# Tuning a minibinder against a DUF3224 protein

The target is a DUF3224 domain-containing protein.

Target sequence: MSTAEGTFDIDRWDDETYLDADGIKLGHVSVAKNFRGGLSGVSTARLLTAGGPVPTSAAYVAIERFVGAVDGVEGSFVLQHSAVMAGGSGDMSVRVVPDSGTGKLAGISGTLRIDKAADGTHSYRLEYEV

Starting minibinder: MGDFSYEEAKEIKKLIFYFGRGQAFGAQSSVSVSDLYDELVEKFPGKEKALKRVLKKMKEASEDQKGFAKAILETLDKLDKRIEELEKKQ

In silico complex, binder last:
Amino acid sequence: MSTAEGTFDIDRWDDETYLDADGIKLGHVSVAKNFRGGLSGVSTARLLTAGGPVPTSAAYVAIERFVGAVDGVEGSFVLQHSAVMAGGSGDMSVRVVPDSGTGKLAGISGTLRIDKAADGTHSYRLEYEV
Amino acid sequence: MGDFSYEEAKEIKKLIFYFGRGQAFGAQSSVSVSDLYDELVEKFPGKEKALKRVLKKMKEASEDQKGFAKAILETLDKLDKRIEELEKKQ
């Protein structure tokens, strides 16, 4: 088990609401990120989001494709996200999709943890095997 | 909240609501309380002190996710009460 950690920035956040009824908003978001550190490269993600009248209660699922290097090893892989949040806490799962690795990352597996600091800085920790 | 008109309070509430929703998406959002303040000051020039008061508890609580969520909801509640007061005017 190896660890890659660092930070990322969000370059693009394009959201669309596809249902807005009874205080419920369902949406689709396209996200672009730049990773620095153990992951060095870029990603794109598509989120499906749900929120209601309590803004701190929300959920999303996502598919995210990373292209770049993991500790200097080049390739790409796909992450799947699932999250349900309420009151500043909740569950988040971010996992490498099996057999999604390409190039020298073929066979990569693992889980990702993402944290956000108060200043908006995103950090991550990928626990992985290739 | 008496520093803001009906239309201003509604717009401020809308922006804080979207900010709170972004925080519920957790690590997918990069917007900080400072970014929110900068946006609000740009939209409401000359109201810097009033906006700092509105966001004070959110800024103070930003290091604790549960406290932060509570501060956001309390801020929205105060704005809702102000909006309701202004709606009752004839």

All structures and binding effects described here are computed, with none measured in the lab.

1. What does L73→F do in the binder's fourth helix? The leucine rests against the target's V54, P55 and T56. This candidate ranks lower than the starting design, which remains the running best. No reliable bound arrangement emerges, perhaps because a rigid ring fits this target loop less well than leucine.

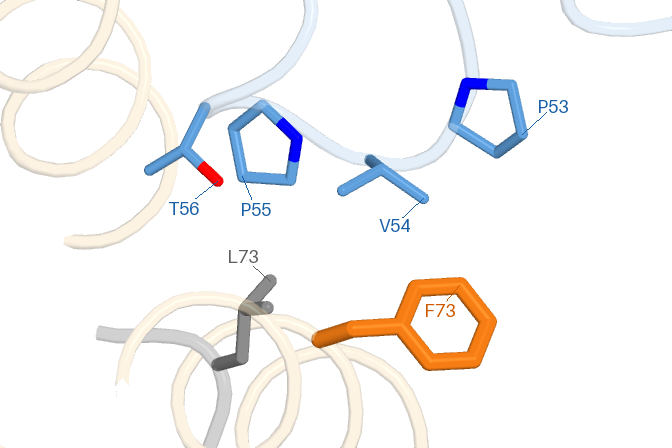
L73→F beside the target's P53, V54, P55 and T56, with the old side chain gray, the new one orange and target residues blue. These views use one predicted model apiece and draw its polar contacts as dashes; the text follows the consensus of the predictions, so the two can differ.

2. How does L76→K fare, one turn along? Binder L76 lies against the target's P55. The candidate is expected to be a weaker binder and is dropped. Its placement on the target is uncertain, but a charged side chain is plausibly a poor partner for proline's nonpolar ring.

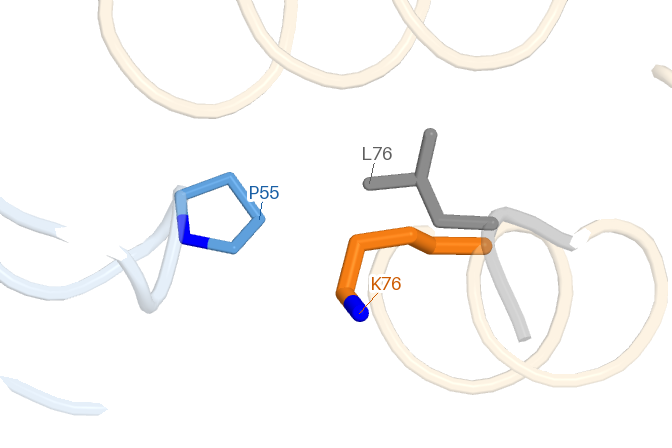
L76→K with the target's P55.

3. What about G20→N in the first helix? The binder's glycine only grazes the target's P55 and T56. The substitution ranks lower, and the model cannot settle on a complex. There may be little room for a side chain so near that loop.

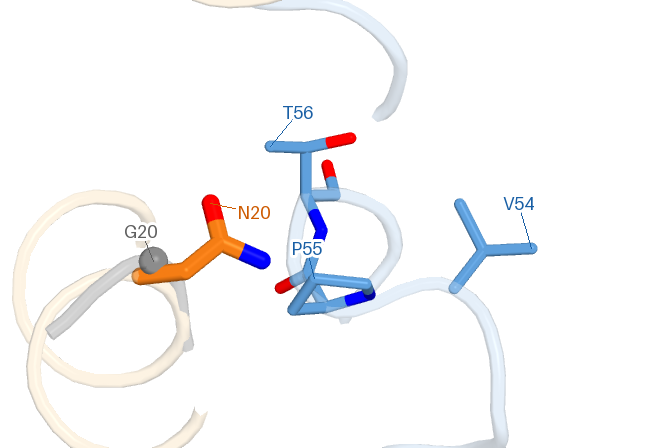
G20→N laid onto the earlier design's pose, near the target's V54, P55 and T56.

4. Does E63→D matter? This binder loop glutamate brushes the target's A118. The candidate ranks about level with the running best and is not kept. Aspartate sits more snugly against A118, but the charge is unchanged and the contact apparently counts for little.

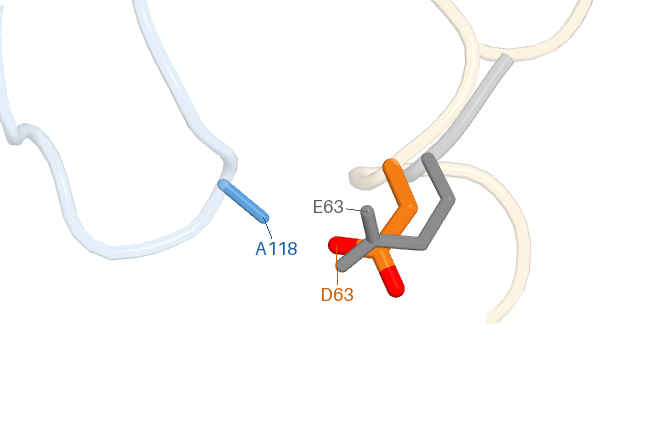
E63→D with the target's A118.

5. What follows from S30→E? The serine, in the loop after the binder's first helix, lightly meets the target's I10, K116, G120 and H122. A weaker binder is expected, with no dependable docking position. Despite the lysine nearby, glutamate may be too large or too costly to shield from water here.

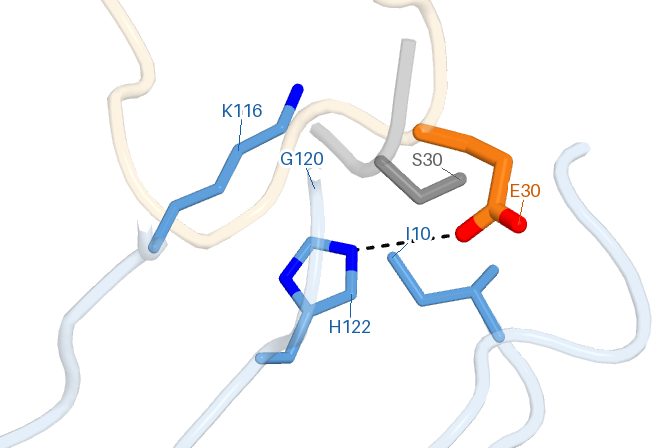
S30→E among the target's I10, K116, G120 and H122.

6. And Q28→F, in the same loop? The binder's glutamine lies against the target's W13, L47 and Y60 and hydrogen-bonds to its K33. This candidate ranks far higher and becomes the running best. The phenylalanine nestles among the target's V31, K33, L47, Y60 and H81, a largely nonpolar patch that probably suits a ring better than an amide. Binder R21 also gains hydrogen bonds to the backbone of the target's V54 and P55, while binder A27 loses its backbone bond to the target's H122.

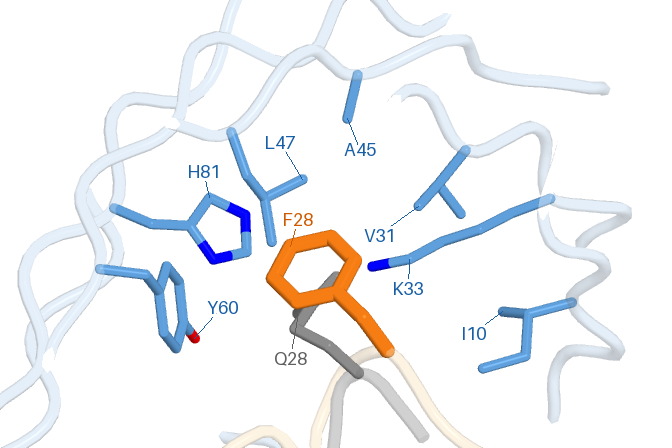
Q28→F with the target's I10, V31, K33, A45, L47, Y60 and H81.

7. What happens with R21→S in the first helix? The binder's arginine lies along the target's G51, P55 and A58 and hydrogen-bonds to the backbone of G52, V54, P55 and S57. The result is expected to be a far weaker binder. Only a backbone-to-backbone bond with P55 survives at this position, presumably because serine is too short to reach into the loop.

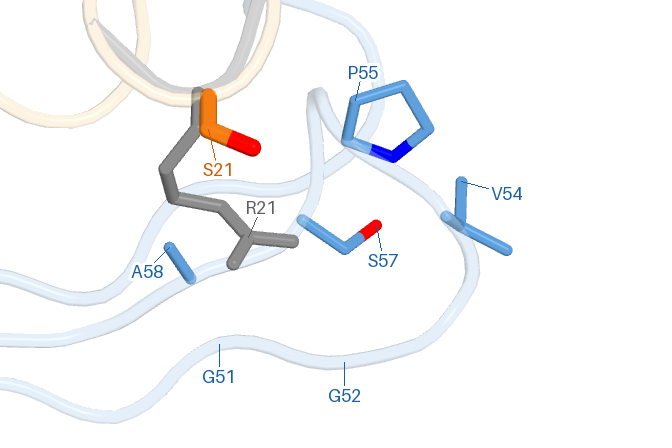
R21→S with the target's G51, G52, V54, P55, S57 and A58.

8. How does R21→K compare? It replaces the same loop-binding arginine while keeping the positive charge. It too ranks far lower, so R21 stays. The lysine merely skims the target's K25 and P55. Charge alone seems insufficient: arginine's flat guanidinium group can donate hydrogen bonds in a spread that lysine's amine cannot reproduce.

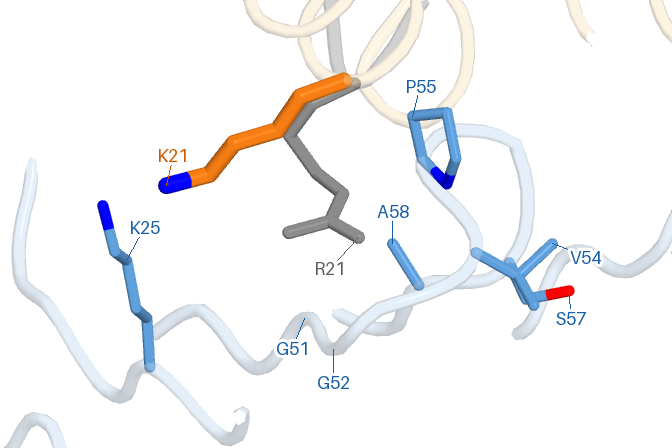
R21→K with the target's K25, G51, G52, V54, P55, S57 and A58.

9. What is the effect of Q65→K in the fourth helix? The binder's glutamine leans on the target's G88. The candidate is expected to be a stronger binder and takes over as the running best. Lysine keeps that contact, while binder Y18 gains a hydrogen bond to the target's D15 and binder R21 loses its backbone-to-backbone bond with P55. These shifts do not clearly explain the gain.

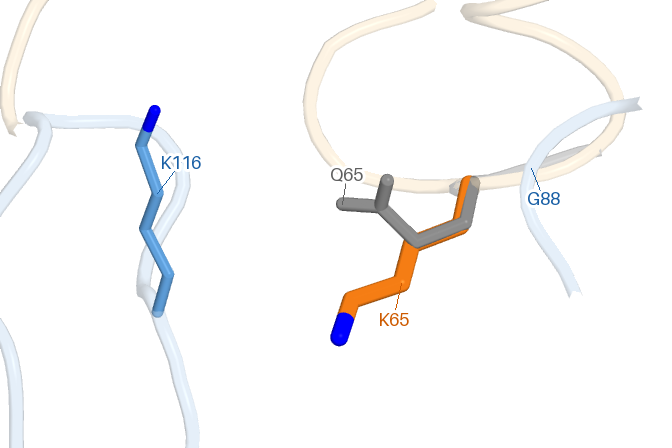
Q65→K with the target's G88 and K116.

10. What does G22→L bring to the first helix? This binder glycine has no lasting contact with the target. The candidate ranks higher, and L22 joins F28 and K65 in the running best. The leucine reaches the target's W13, which binder S29 now touches too. Covering the tryptophan likely helps, and leucine also favors a helix more than glycine does.

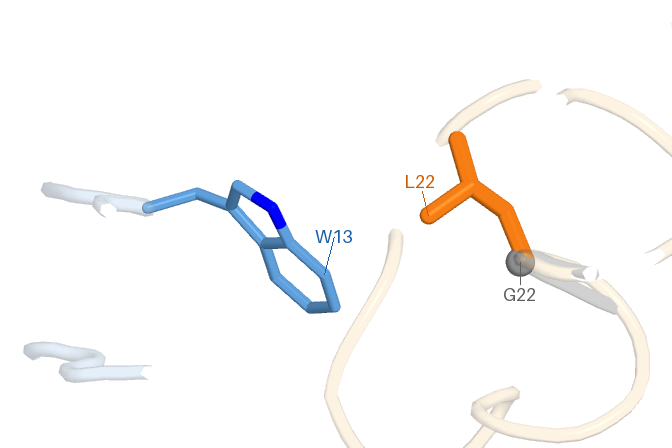
G22→L with the target's W13.

11. Where does K65→G lead? In the running best, this binder lysine touches the target's G88 and now also hydrogen-bonds to the backbone of its K116. The substitution ranks lower and is set aside. Glycine holds on to neither, so the reach of the side chain probably matters, though glycine may also loosen the helix.

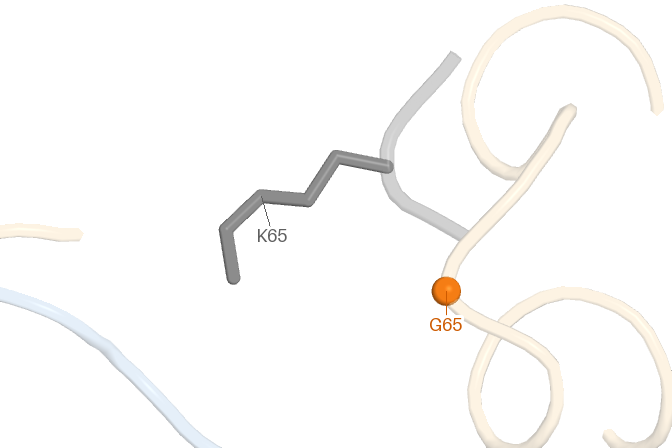
K65→G with the old binder laid onto the new pose and no target residue close enough to draw.

12. How does the first helix take F25→R? The binder's phenylalanine sits against the target's W13, T49, A58 and Y60. A far weaker binder is expected. The arginine forms a salt bridge with the target's D15 but gives up the ring's contacts. Binder R21 also loses its bonds to the target's V54 and P55 and ends up near the like-charged K25. The salt bridge seems poor compensation for the lost packing.

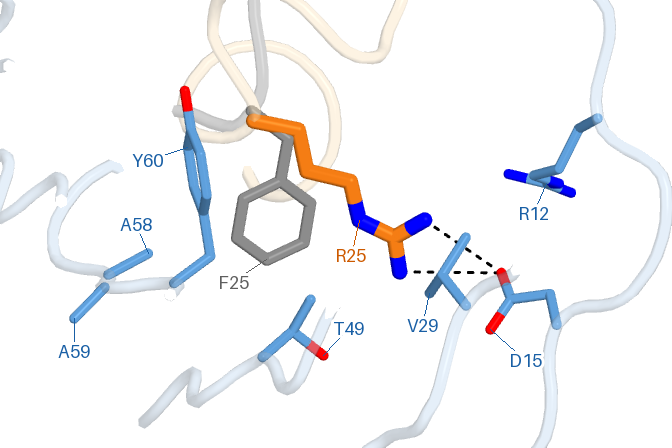
F25→R with the target's R12, D15, V29, T49, A58, A59 and Y60.

13. Does S62→K register in the third helix? The binder's serine has only glancing contact with the target's A118. The ranking is essentially unchanged, and the serine stays. Lysine is just as peripheral, and new contacts from binder E63 to the target's A117 and A118 bring no evident benefit.

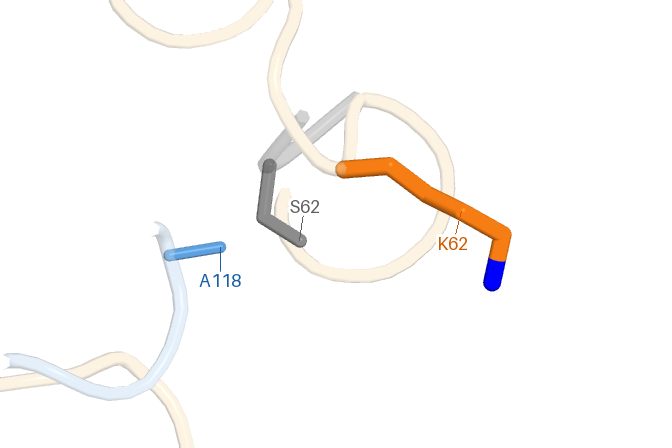
S62→K with the target's A118.

14. What comes of A24→Y in the first helix? The binder's alanine is tucked against the target's T56. This candidate ranks far lower. Tyrosine keeps T56 and adds the target's M85 and G88, but binder R21 loses its bonds to V54 and P55 and sits near the target's K25. The bulky ring probably nudges the helix out of position.

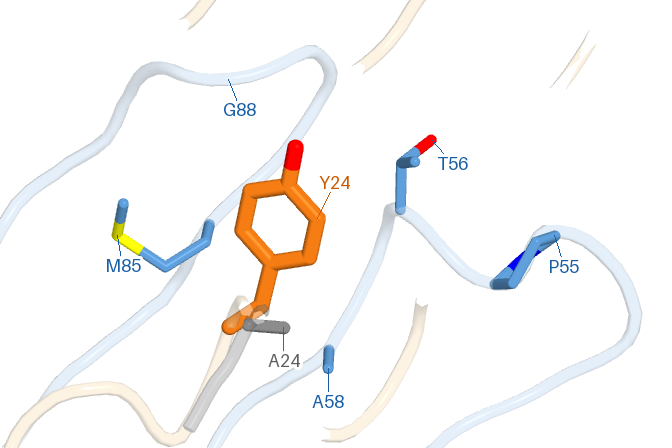
A24→Y with the target's P55, T56, A58, M85 and G88.

15. What about K66→R in the fourth helix? This binder lysine skirts the target's G87, G88 and S89. Predicted binding is about the same, and the running best stands. Arginine makes the same faint contacts, as might be expected at the rim of an interface.

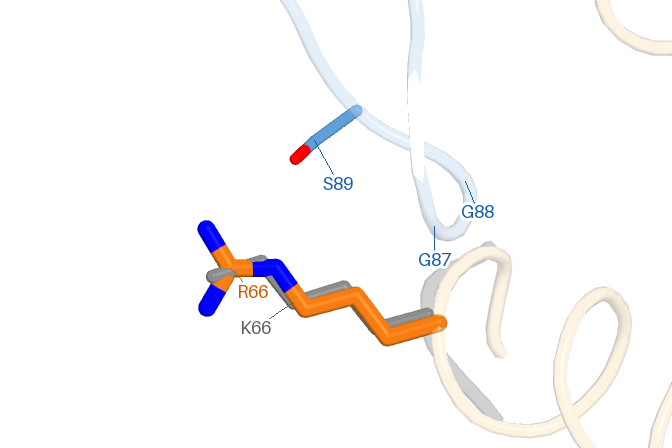
K66→R with the target's G87, G88 and S89.

16. And the opposite charge, K66→E? The starting point is the same lysine beside the target's G87 to S89. Again the candidate ranks about level and is not adopted. Glutamate hardly engages these uncharged residues either, suggesting that charge matters little here.

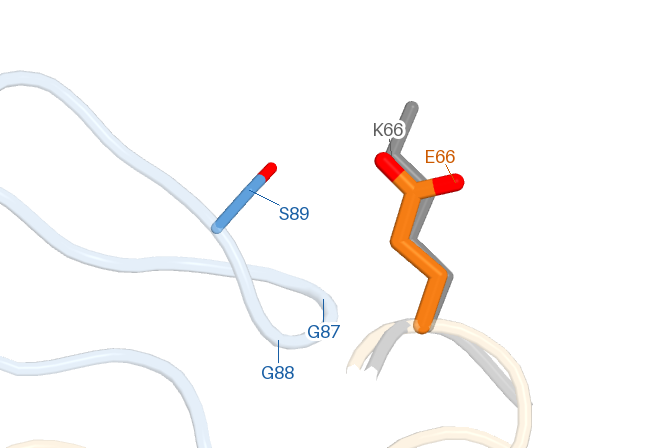
K66→E with the target's G87, G88 and S89.

17. How does L76→I fare? The binder's leucine still covers the target's P55. The candidate is expected to bind about as well as the running best, which keeps its leucine. Isoleucine preserves the contact. Taken with the lysine candidate, this suggests that nonpolar character matters more than exact branching.

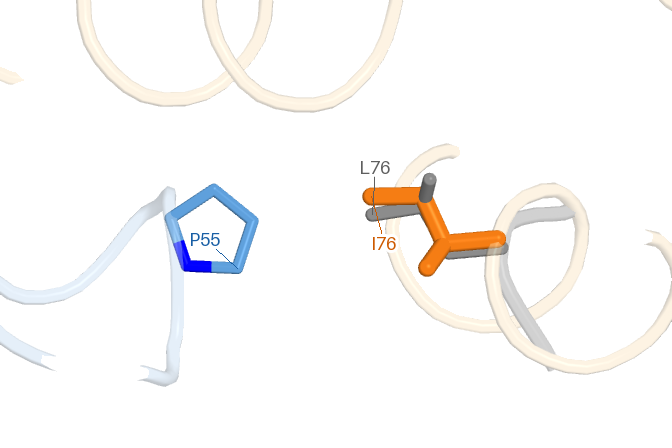
L76→I with the target's P55.

18. What does R21→Y do? The binder's arginine lies against the target's G51, P55 and A58, bonding to the backbone of G52, V54 and P55. This candidate ranks far lower and yields no trustworthy complex. Like serine and lysine, tyrosine presumably cannot recreate arginine's hydrogen bonds.

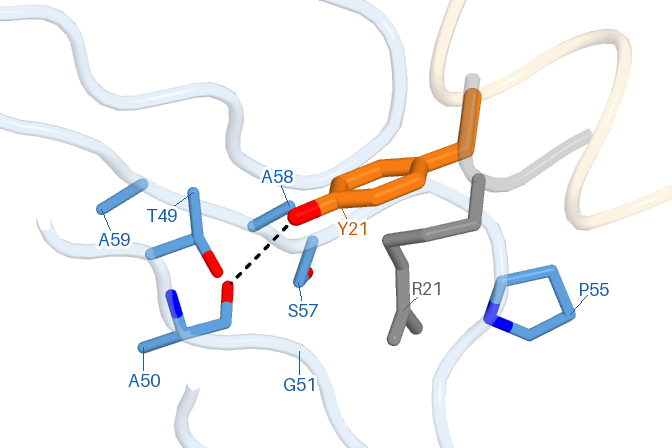
R21→Y with the target's T49, A50, G51, P55, S57, A58 and A59.

The best design overall carries G22→L, Q28→F and Q65→K. It is expected to be a far stronger binder than the start, and its interface is predicted with confidence.

Final minibinder: MGDFSYEEAKEIKKLIFYFGRLQAFGAFSSVSVSDLYDELVEKFPGKEKALKRVLKKMKEASEDKKGFAKAILETLDKLDKRIEELEKKQ

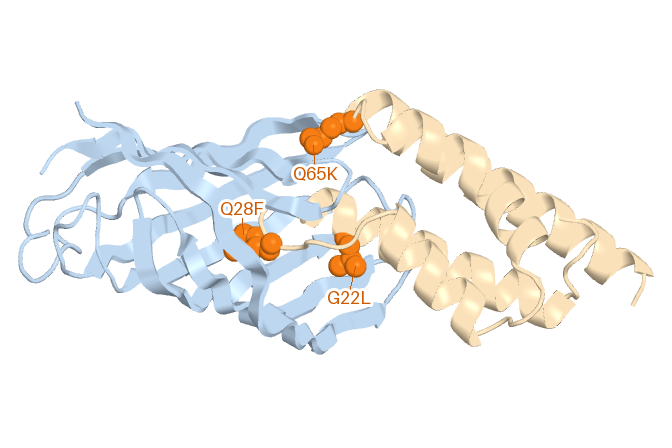
The final complex, with the target pale blue, the binder pale orange and side chains that differ from the start as orange spheres.

So what does this target want? The predictions favor nonpolar cover for its strands: binder F28 in the patch around the target's V31, L47, Y60 and H81, binder F25 against W13, T49, A58 and Y60, and binder L22 on W13. At the target's G52 to T56 loop, they favor arginine at binder position 21 to bond with the backbone, with aliphatic side chains at 73 and 76 against P55. Lysine is the preferred residue of those tried at binder position 65, where it reaches the target's G88 and K116.

The predictions argue against replacing binder R21, even with lysine, against positive charge at 25 or 76, and against a ring at 73. Binder positions 20, 24 and 30 look best left small. The substitutions tried at binder positions 62, 63 and 66 make little predicted difference, so those sites appear to offer the most freedom.